# Nanobody variants against a Chryseobacterium secretion protein

The nanobody covered a surface of β-strands and adjoining loops on its target, a secretion protein from Chryseobacterium. Aromatic and aliphatic side chains shared this surface with small polar and acidic ones.

Target sequence: MKKILTLLGLAAFSLGYSQGGTLILNNYSQYDFKGFIIANNFAGGCYPYISSNNPDMVTVPANSHIGNGNALIYTNYRDQYTSSLYPMTEWHVSTSSAPGIPRLWNHPAVMPGGVLSNNTKWATTKFVMYYPGTTTLAPDNFNGAITLAGNSTCYSASDSMMSSTGNNSAEIFTLSSGGTTYTYIQLY

Starting nanobody: EVQLVESGGGLVQPGGSLTLSCAASGSVLGILIMAWYRQAPGKKRELVAEIHVTGSTDYMDSVKGRFTISRDNAKNSVYLQMNSLRAEDTAVYYCAAKQHAPRRRKEEHWGQGTLVTVSS

Modelled complex:
């Protein structure tokens, strides 16, 4: 089938990598981010699908960003284990619509070069924002889900959102530099 | 509202060295890439080197091994160390910054340029 050969040809063009990529989350806002960090297979089928472990949301405090050394940075599914500000020890992995299973950060499939790592990219966050150091929700519905534009058929969300007053916003995008592709989540 | 101010250009002999500096000021949140471009008389502006906020770099082939780009994220500054300079490196060098500003504004900012002349 010509379509199958074309898809295989496109897959060859993307041999650059699929090892989760590098995620950078900059929280430039005055509120604490709490959310799930999600990766999936863009190339077809939307699986594997990998999420930070539910119910444990990652917390990135207000004004935590690359400029002050407090950004969340994940280079793969293992966190920066011994020195990470935002450790993630367990991932929830789904290879189909069936219920997912937990995998530790050091499971061979999610380590660099592993089959799950090779077939997923950082794509999505679902989040809630809080007044700093509290469980009091930020005003103006500053919460939701955002997903990369290329992933919209796999996850129903936009690549940006604004709070109801427009005073706060979030976006997700990719940037390539030096042969590396970065997925950015930025909260404002 | 981002201002880029370059410094360090000048006249240098072949084989010499110069360091270019550029500082960004103003509304600098979301500057993720800083870069040096150059433009020689009668030629198109070309990317010399760029550096991502994580320190990842990319260089044009003709300067690789001779030029080093670096940045200081706390100072919002970028530097270009130019060694083993050649006549063909003569150009106006421009600092550039690519910003993902709040409310999805993608902006490019440019300095006024600094002249580098490599001449015996």
């Amino acid at each position: 089938m010509k379509k199958i050969l074309t898809l295989l040809g496109l897959a060859a063009f993307s041999l650059g990598y699929s090892q989760g990529g590098t995620l950078i989350l900059n929280n430039y806002s005055q509120y604490d981010f709490k959310g799930f960090i999600i990766a999936n297979n863009f190339a077809g089928g939307c699986y594997p699908y990998i999420s930070s472990n539910n119910p444990d949301m990652v917390t990135v405090p207000a004004n935590s960003h690359i400029g002050n050394g407090n950004a969340l940075i994940y280079t793969n599914y293992r966190d920066q284990y011994t020195s990470s500000l935002y450790p993630m020890t367990e991932w929830h992995v789904s290879t189909s619509s069936a219920p997912g299973i937990p995998r530790l950060w050091n499971h061979p499939a999610v380590m660099p070069g592993g089959v799950l790592s090779n077939n997923t990219k950082w794509a999505t966050t679902k989040f809630v924002m809080y007044y700093p150091g509290t469980t009091t929700l930020a005003p103006d519905n500053f919460n939701g889900a955002i997903t990369l534009a290329g992933n919209s058929t796999c996850y129903s969300a936009s690549d940006s959102m604004m709070s109801s007053t427009g005073n706060n916003s979030a976006e997700i995008f990719t940037l390539s530099s030096g042969g590396t592709t970065y997925t950015y989540i930025q909260l404002y | 509202e981002v201002q880029l101010v370059e410094s360090g250009g000048g006249l240098v002999q072949p084989g010499g060295s110069l360091t270019l500096s550029c500082a960004a000021s103003g509304s600098v949140l979301g500057i993720l890439i800083m870069a040096w471009y150059r433009q020689a008389p009668g030629k198109k502006r070309e990317l010399v080197a760029e550096i991502h906020v994580t320190g990842s770099t990319d260089y044009m082939d003709s300067v690789k091994g001779r030029f080093t780009i670096s940045r200081d994220n706390a100072k919002n500054s970028v530097y270009l160390q130019m060694n083993s300079l050649r006549a063909e490196d003569t150009a106006v060098y421009y600092c550039a910054a690519k910003q993902h500003a709040p409310r999805r504004r993608k902006e490019e900012h440019w300095g006024q340029g600094t002249l580098v002349t490599v001449s015996s």

Every structure and every effect on binding described here came from computation rather than experiment. Residues were numbered sequentially along each chain, without an antibody scheme. Each candidate was made from the incumbent, the best design up to that point, and compared with it.

## CDR1 and the neighbouring loops

L32Y, in CDR1, weakened predicted binding. It replaced leucine with a larger aromatic side chain bearing a hydroxyl. Neither this candidate nor the starting design could be placed reliably on the target, so contacts offered no explanation.

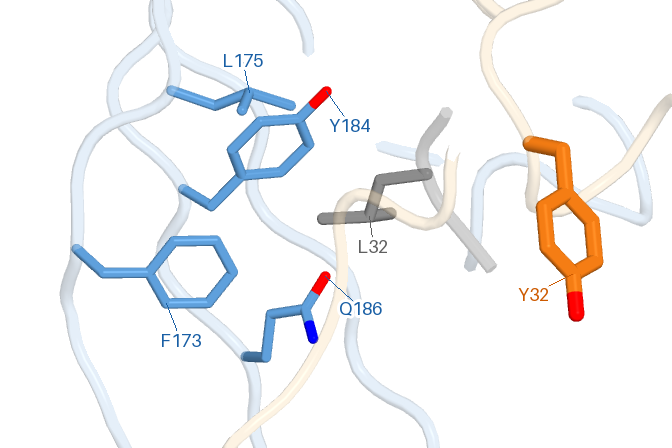
L32Y near target F173, L175, Y184 and Q186, with the old side chain gray, the new one orange and target residues blue. Here and below, any dashes link polar atoms that lie close in one sampled model; the text goes by what most predictions agree on, which may be fewer bonds.

Combining V53F and D58L in CDR2 with H100M in CDR3 also gave weaker predicted binding. These mutations added bulk, removed a negative charge and exchanged a ring for a flexible chain. The binding mode remained uncertain, and their effects could not be separated.

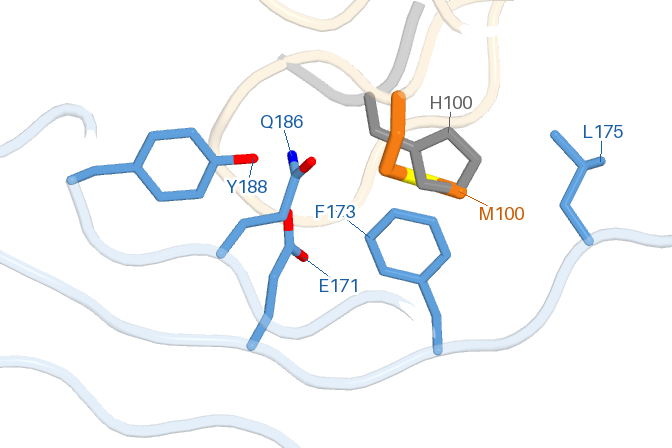
H100M with target E171, F173, L175 and Y188.

With L32F, predicted binding was weaker, again without a dependable model of the complex. Phenylalanine lacks the hydroxyl of tyrosine, so the two results suggested that the ring's size or shape was the difficulty.

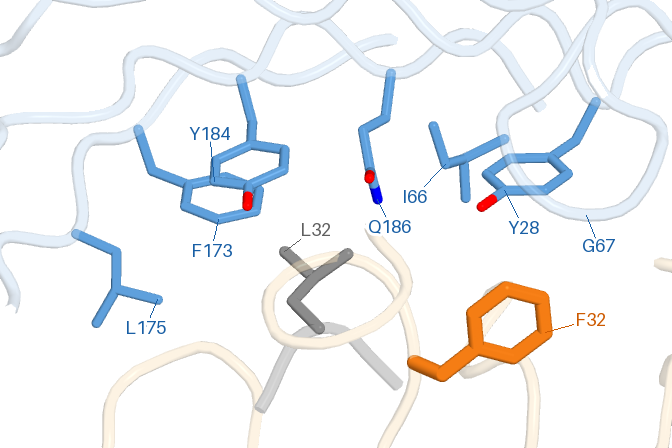
L32F among target Y28, F173, L175 and Y184.

I33V left predicted binding about the same. Removing one carbon from this CDR1 side chain did not settle the nanobody's orientation, and the starting design remained the incumbent.

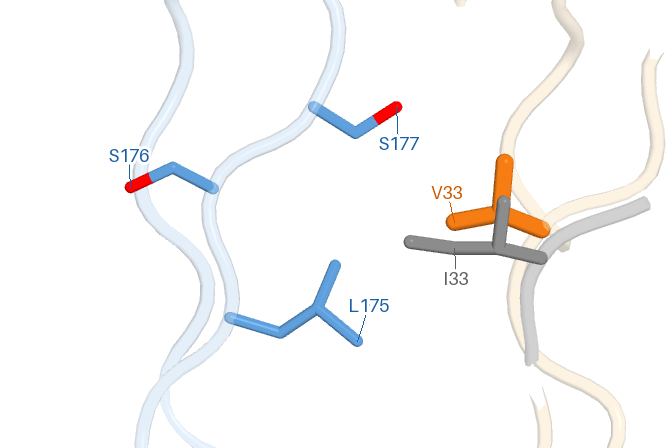
I33V beside target L175, S176 and S177.

## CDR2 and the strand around target S177

H52Q, in CDR2, made predicted binding much stronger, and the candidate became the incumbent. The complex could now be modelled with confidence: binder Q52 lay against target L175, S177, Y182 and Y184 and formed a hydrogen bond to Y184. Glutamine is more flexible than histidine, which plausibly let it fit among these residues while presenting its amide to the tyrosine.

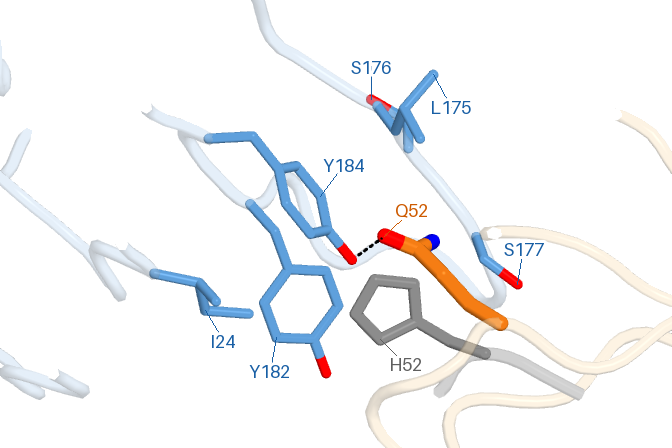
H52Q with target L175, S177, Y182 and Y184.

Predicted binding was essentially unchanged by T57S, which was not kept. The CDR2 threonine had only grazed target S177 and G178, and serine stayed in marginal contact with S177. The missing methyl group apparently contributed little.

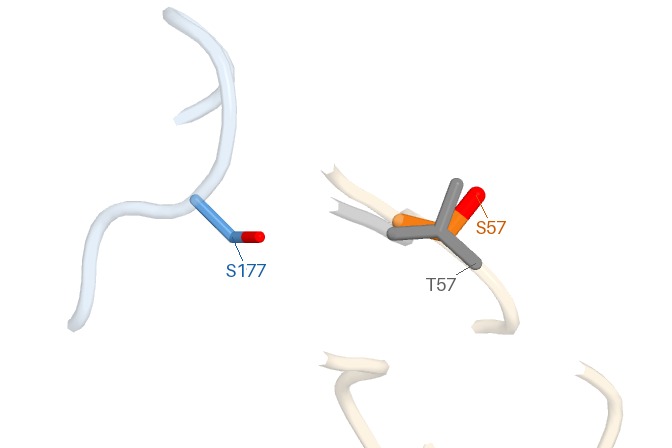
T57S next to target S177.

Q52T led to much weaker predicted binding. Threonine only just reached target S177, giving up the packing against L175, Y182 and Y184 and the hydrogen bond to Y184. A new hydrogen bond from binder E50 to target S177 did not compensate. Although polar, threonine was probably too short to do the work of glutamine.

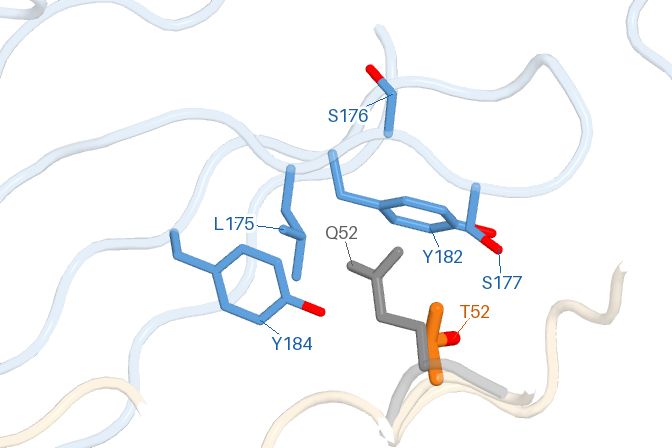
Q52T with target L175, S177, Y182 and Y184.

## The surface around target Y184 and its margins

The combination of L32M, T57Y and A101F, one mutation in each CDR, greatly weakened predicted binding. In the incumbent, binder L32 rested on target F173, L175 and Y184, whereas binder T57 skimmed target S177 and G178, and binder A101 skimmed target E171 and Y188. The candidate had no reliable placement. Disturbed packing at position 32 and crowding by the new rings were both possible causes.

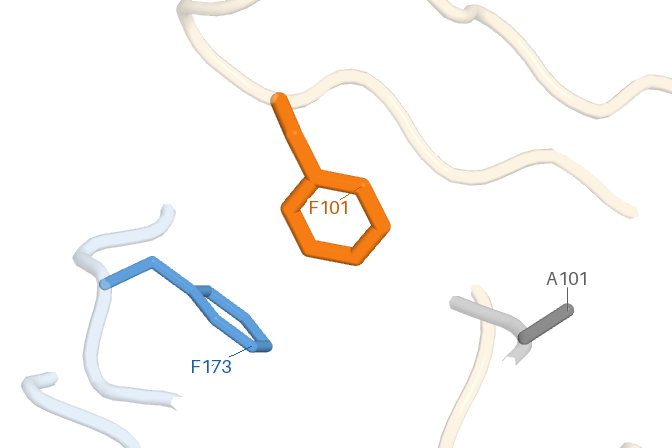
A101F near target F173, with the variant laid onto the earlier design's pose.

Predicted binding was much weaker with V53Y. The CDR2 valine had sat against target I66 and Y184, but with tyrosine there the complex was no longer well defined. The space that suited a compact branched side chain probably could not hold a phenol ring.

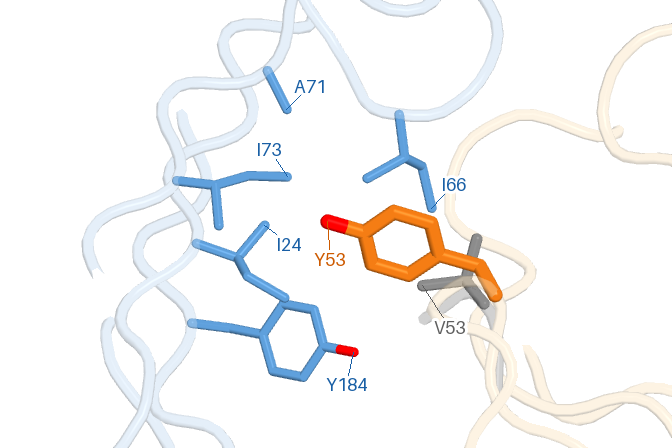
V53Y among target I24, I66, I73 and Y184.

V53L likewise made predicted binding much weaker. Leucine kept the contact with target I66 but lost Y184. Nearby, binder Q52 lost its packing on target L175 and its hydrogen bond to Y184, and binder S56 lost its bond to the backbone of target S177. One extra carbon and a shifted branch point seemed enough to disturb the seating of CDR2.

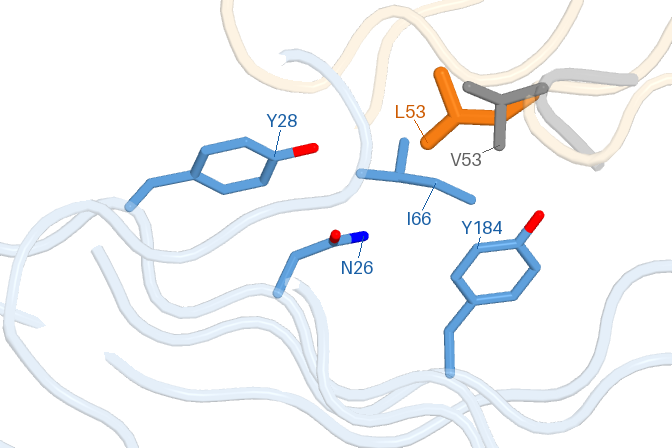
V53L with target N26, Y28, I66 and Y184.

In CDR1, L32V sharply weakened predicted binding. Valine still met target L175 and Y184 but no longer reached F173. Binder S56 and D58 gained hydrogen bonds to target S177, and D58 also packed against it. These additions apparently could not replace leucine's fuller coverage of the hydrophobic patch.

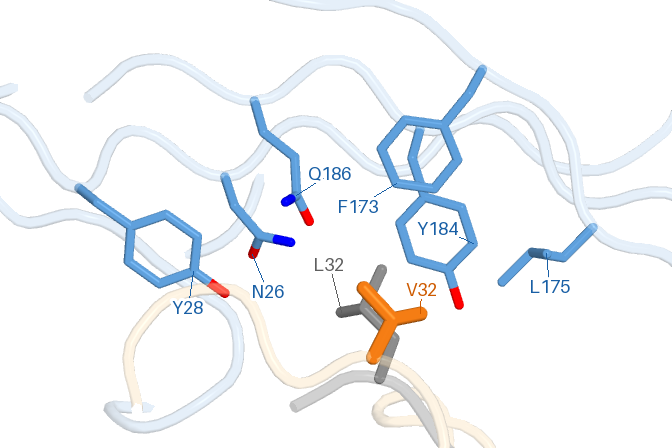
L32V facing target F173, L175 and Y184.

A candidate carrying L32Y, Q52H and A101L showed much weaker predicted binding. It altered the well-packed leucine, the hydrogen-bonding glutamine and a peripheral alanine, and its position on the target became uncertain. Earlier single mutations made Y32 and H52 plausible causes, but the part played by L101 was unresolved.

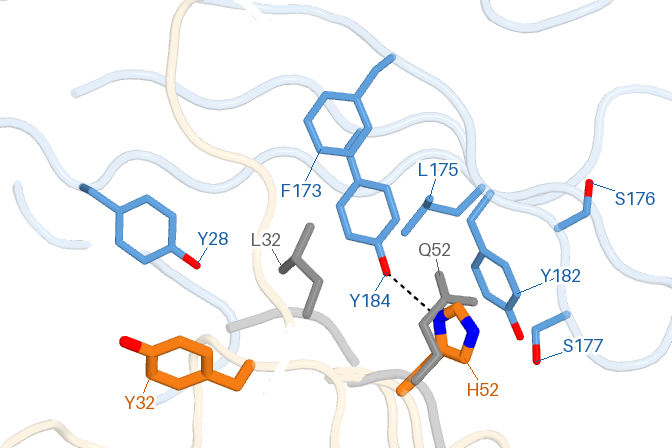
Q52H and L32Y with target F173, L175, Y182 and Y184.

## CDR2 and CDR1 along target Y182 and Y184

S56L weakened predicted binding. The CDR2 serine had packed on target Y182 and formed hydrogen bonds with target S177, involving the backbone of each residue. Leucine instead lay against target S177 and T180 without those bonds, and binder Q52 lost its packing on target L175 and Y182. Binder E50 and R104 gained hydrogen bonds to target S177 and S160, respectively, but a small polar residue still seemed the better fit.

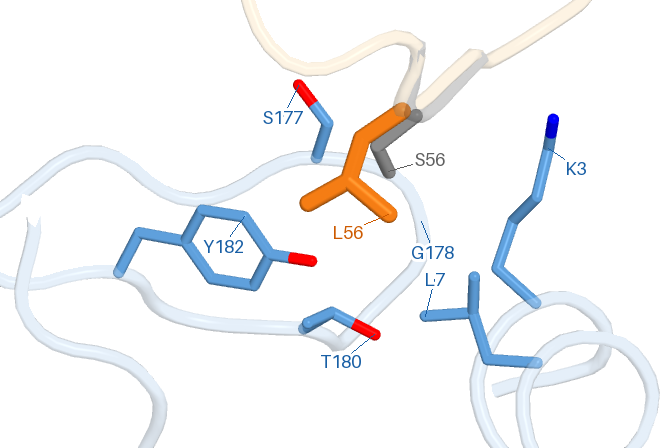
S56L beside target S177, G178, T180 and Y182.

V53F resulted in much weaker predicted binding. Valine's contacts with target I66 and Y184 gave way to a complex that could not be modelled reliably. Together with tyrosine and leucine, phenylalanine pointed to a tight size limit at binder position 53.

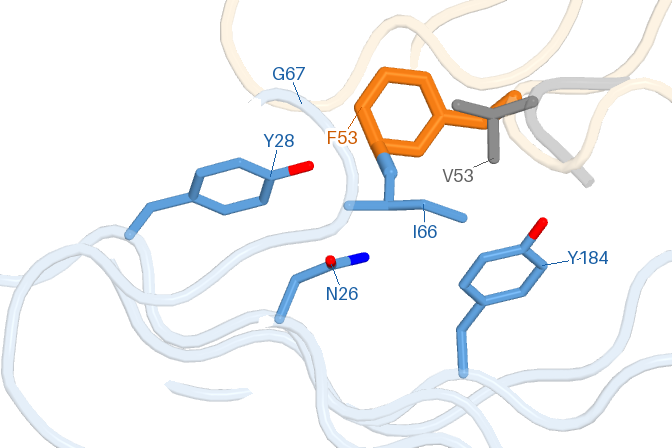
V53F near target Y28, I66, G67 and Y184.

Predicted binding became much weaker when L32D, S56N and A101V were introduced together, and no trustworthy arrangement emerged. Aspartate put a charge where leucine had met target F173, L175 and Y184, a setting in which burial would be costly. However, asparagine also replaced the serine bonded to target S177, and valine enlarged a lightly contacting alanine, so no one mutation could be blamed.

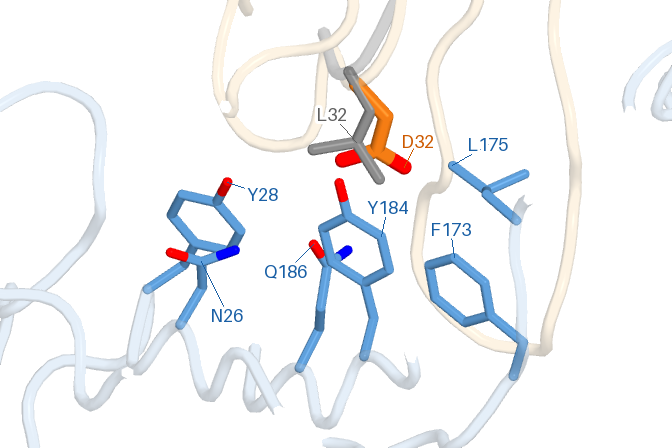
L32D with target F173, L175, Y184 and Q186.

T54L gave much stronger predicted binding and joined H52Q in the incumbent. The CDR2 threonine had contacted target I24 and Y182; leucine kept both and extended to I73. A longer nonpolar side chain probably matched these isoleucines better. Hydrogen bonds also appeared between the backbone of binder G30 and target Y28, and from binder E50 and Q52 to target S177, suggesting better seating beyond the mutated site.

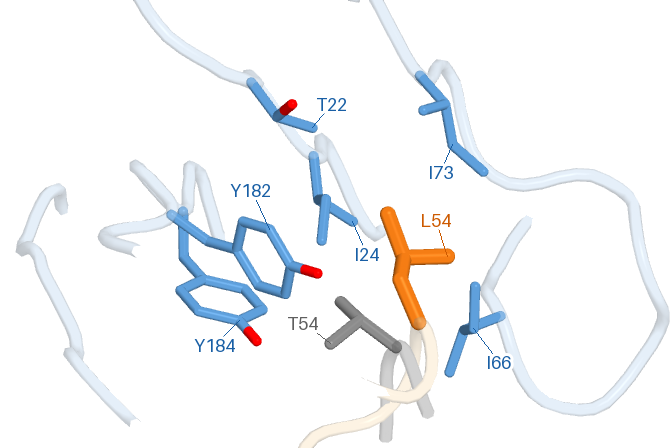
T54L among target I24, I66, I73 and Y182.

## CDR3 and the CDR1 edge

Together, L29N in CDR1 and H100Y and A101L in CDR3 strengthened predicted binding, and all were carried forward. Their own partners did not change. Binder N29 lay against target Y28, as leucine had. Binder Y100 retained the packing on target F173 and L175 and the bond from its own backbone to Y188, while binder L101 still only brushed target E171 and Y188.

The differences lay elsewhere. The backbone of binder S56 gained a hydrogen bond to target Y182, and those of binder R103 and R104 bonded to target E171, although R104 stopped packing on target S160. Small loop adjustments may have produced the gain, which could not be assigned to any single mutation.

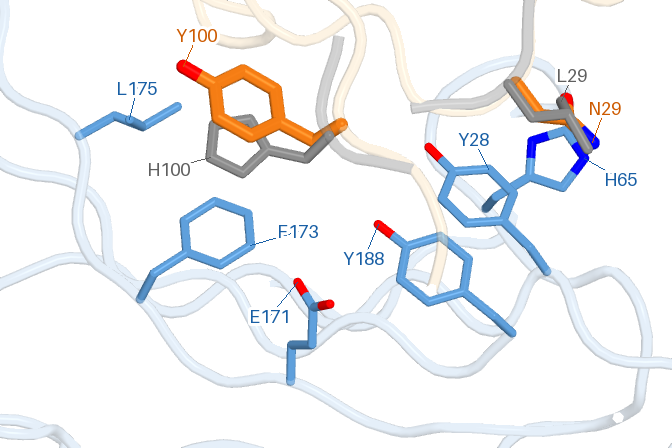
H100Y and L29N with target Y28, F173, L175 and Y188.

Y100F made no appreciable difference to predicted binding, and the incumbent was retained. Phenylalanine preserved the packing on target F173 and L175 and the backbone hydrogen bond to Y188, suggesting that the tyrosine hydroxyl was dispensable.

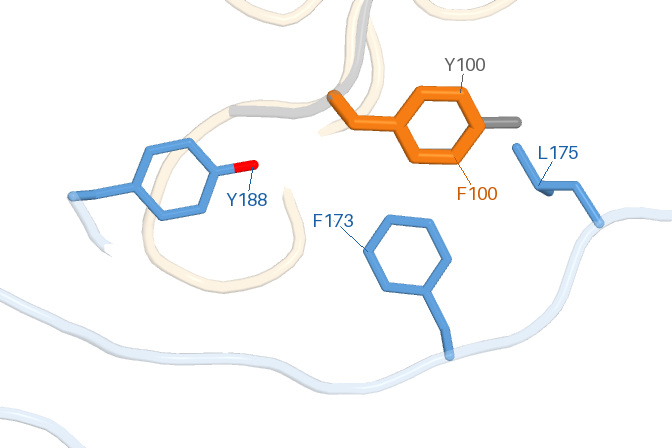
Y100F against target F173, L175 and Y188.

## The interface as a whole

The best design carried L29N, H52Q, T54L, H100Y and A101L. Its predicted binding was much stronger than that of the starting nanobody, and its interface was modelled with confidence.

Best design: EVQLVESGGGLVQPGGSLTLSCAASGSVNGILIMAWYRQAPGKKRELVAEIQVLGSTDYMDSVKGRFTISRDNAKNSVYLQMNSLRAEDTAVYYCAAKQYLPRRRKEEHWGQGTLVTVSS

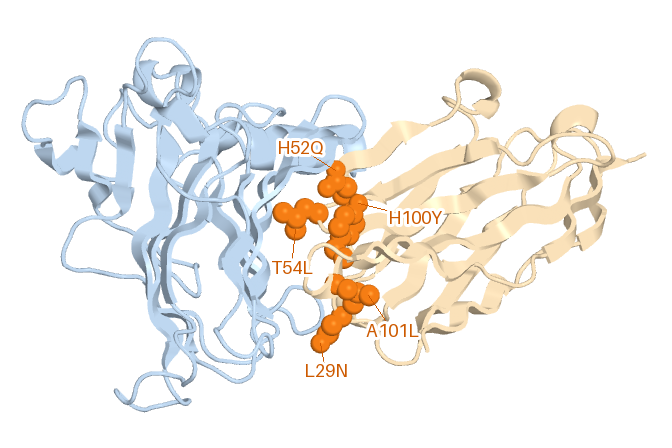
The whole final complex, with the target pale blue, the binder pale orange and side chains that differ from the start as orange spheres.

The predictions favored closely fitted nonpolar side chains in CDR1 and CDR2: leucine at binder position 32 across target F173, L175 and Y184, valine at 53 against target I66 and Y184, and leucine at 54 against target I24, I73 and Y182. Alongside them, they favored a long, flexible amide at binder position 52, hydrogen bonded to target S177, Y184 and the L175 backbone, and a small polar serine at 56, bonded to the backbone of target S177.

In CDR3, either tyrosine or phenylalanine at position 100 served to cover target F173 and L175. Binder R103 and R104 added backbone bonds to target E171, and R104 formed a salt bridge with target D159, although neither arginine was varied. Conservative changes at binder positions 33 and 57 made little difference where tested.

The predictions argued against histidine or threonine at binder position 52, larger side chains at 53, aromatic rings or the shorter valine at 32, and leucine at 56. They favored added hydrophobic bulk where the target appeared to have room for it, as at position 54, and where the neighbouring hydrogen bonds survived.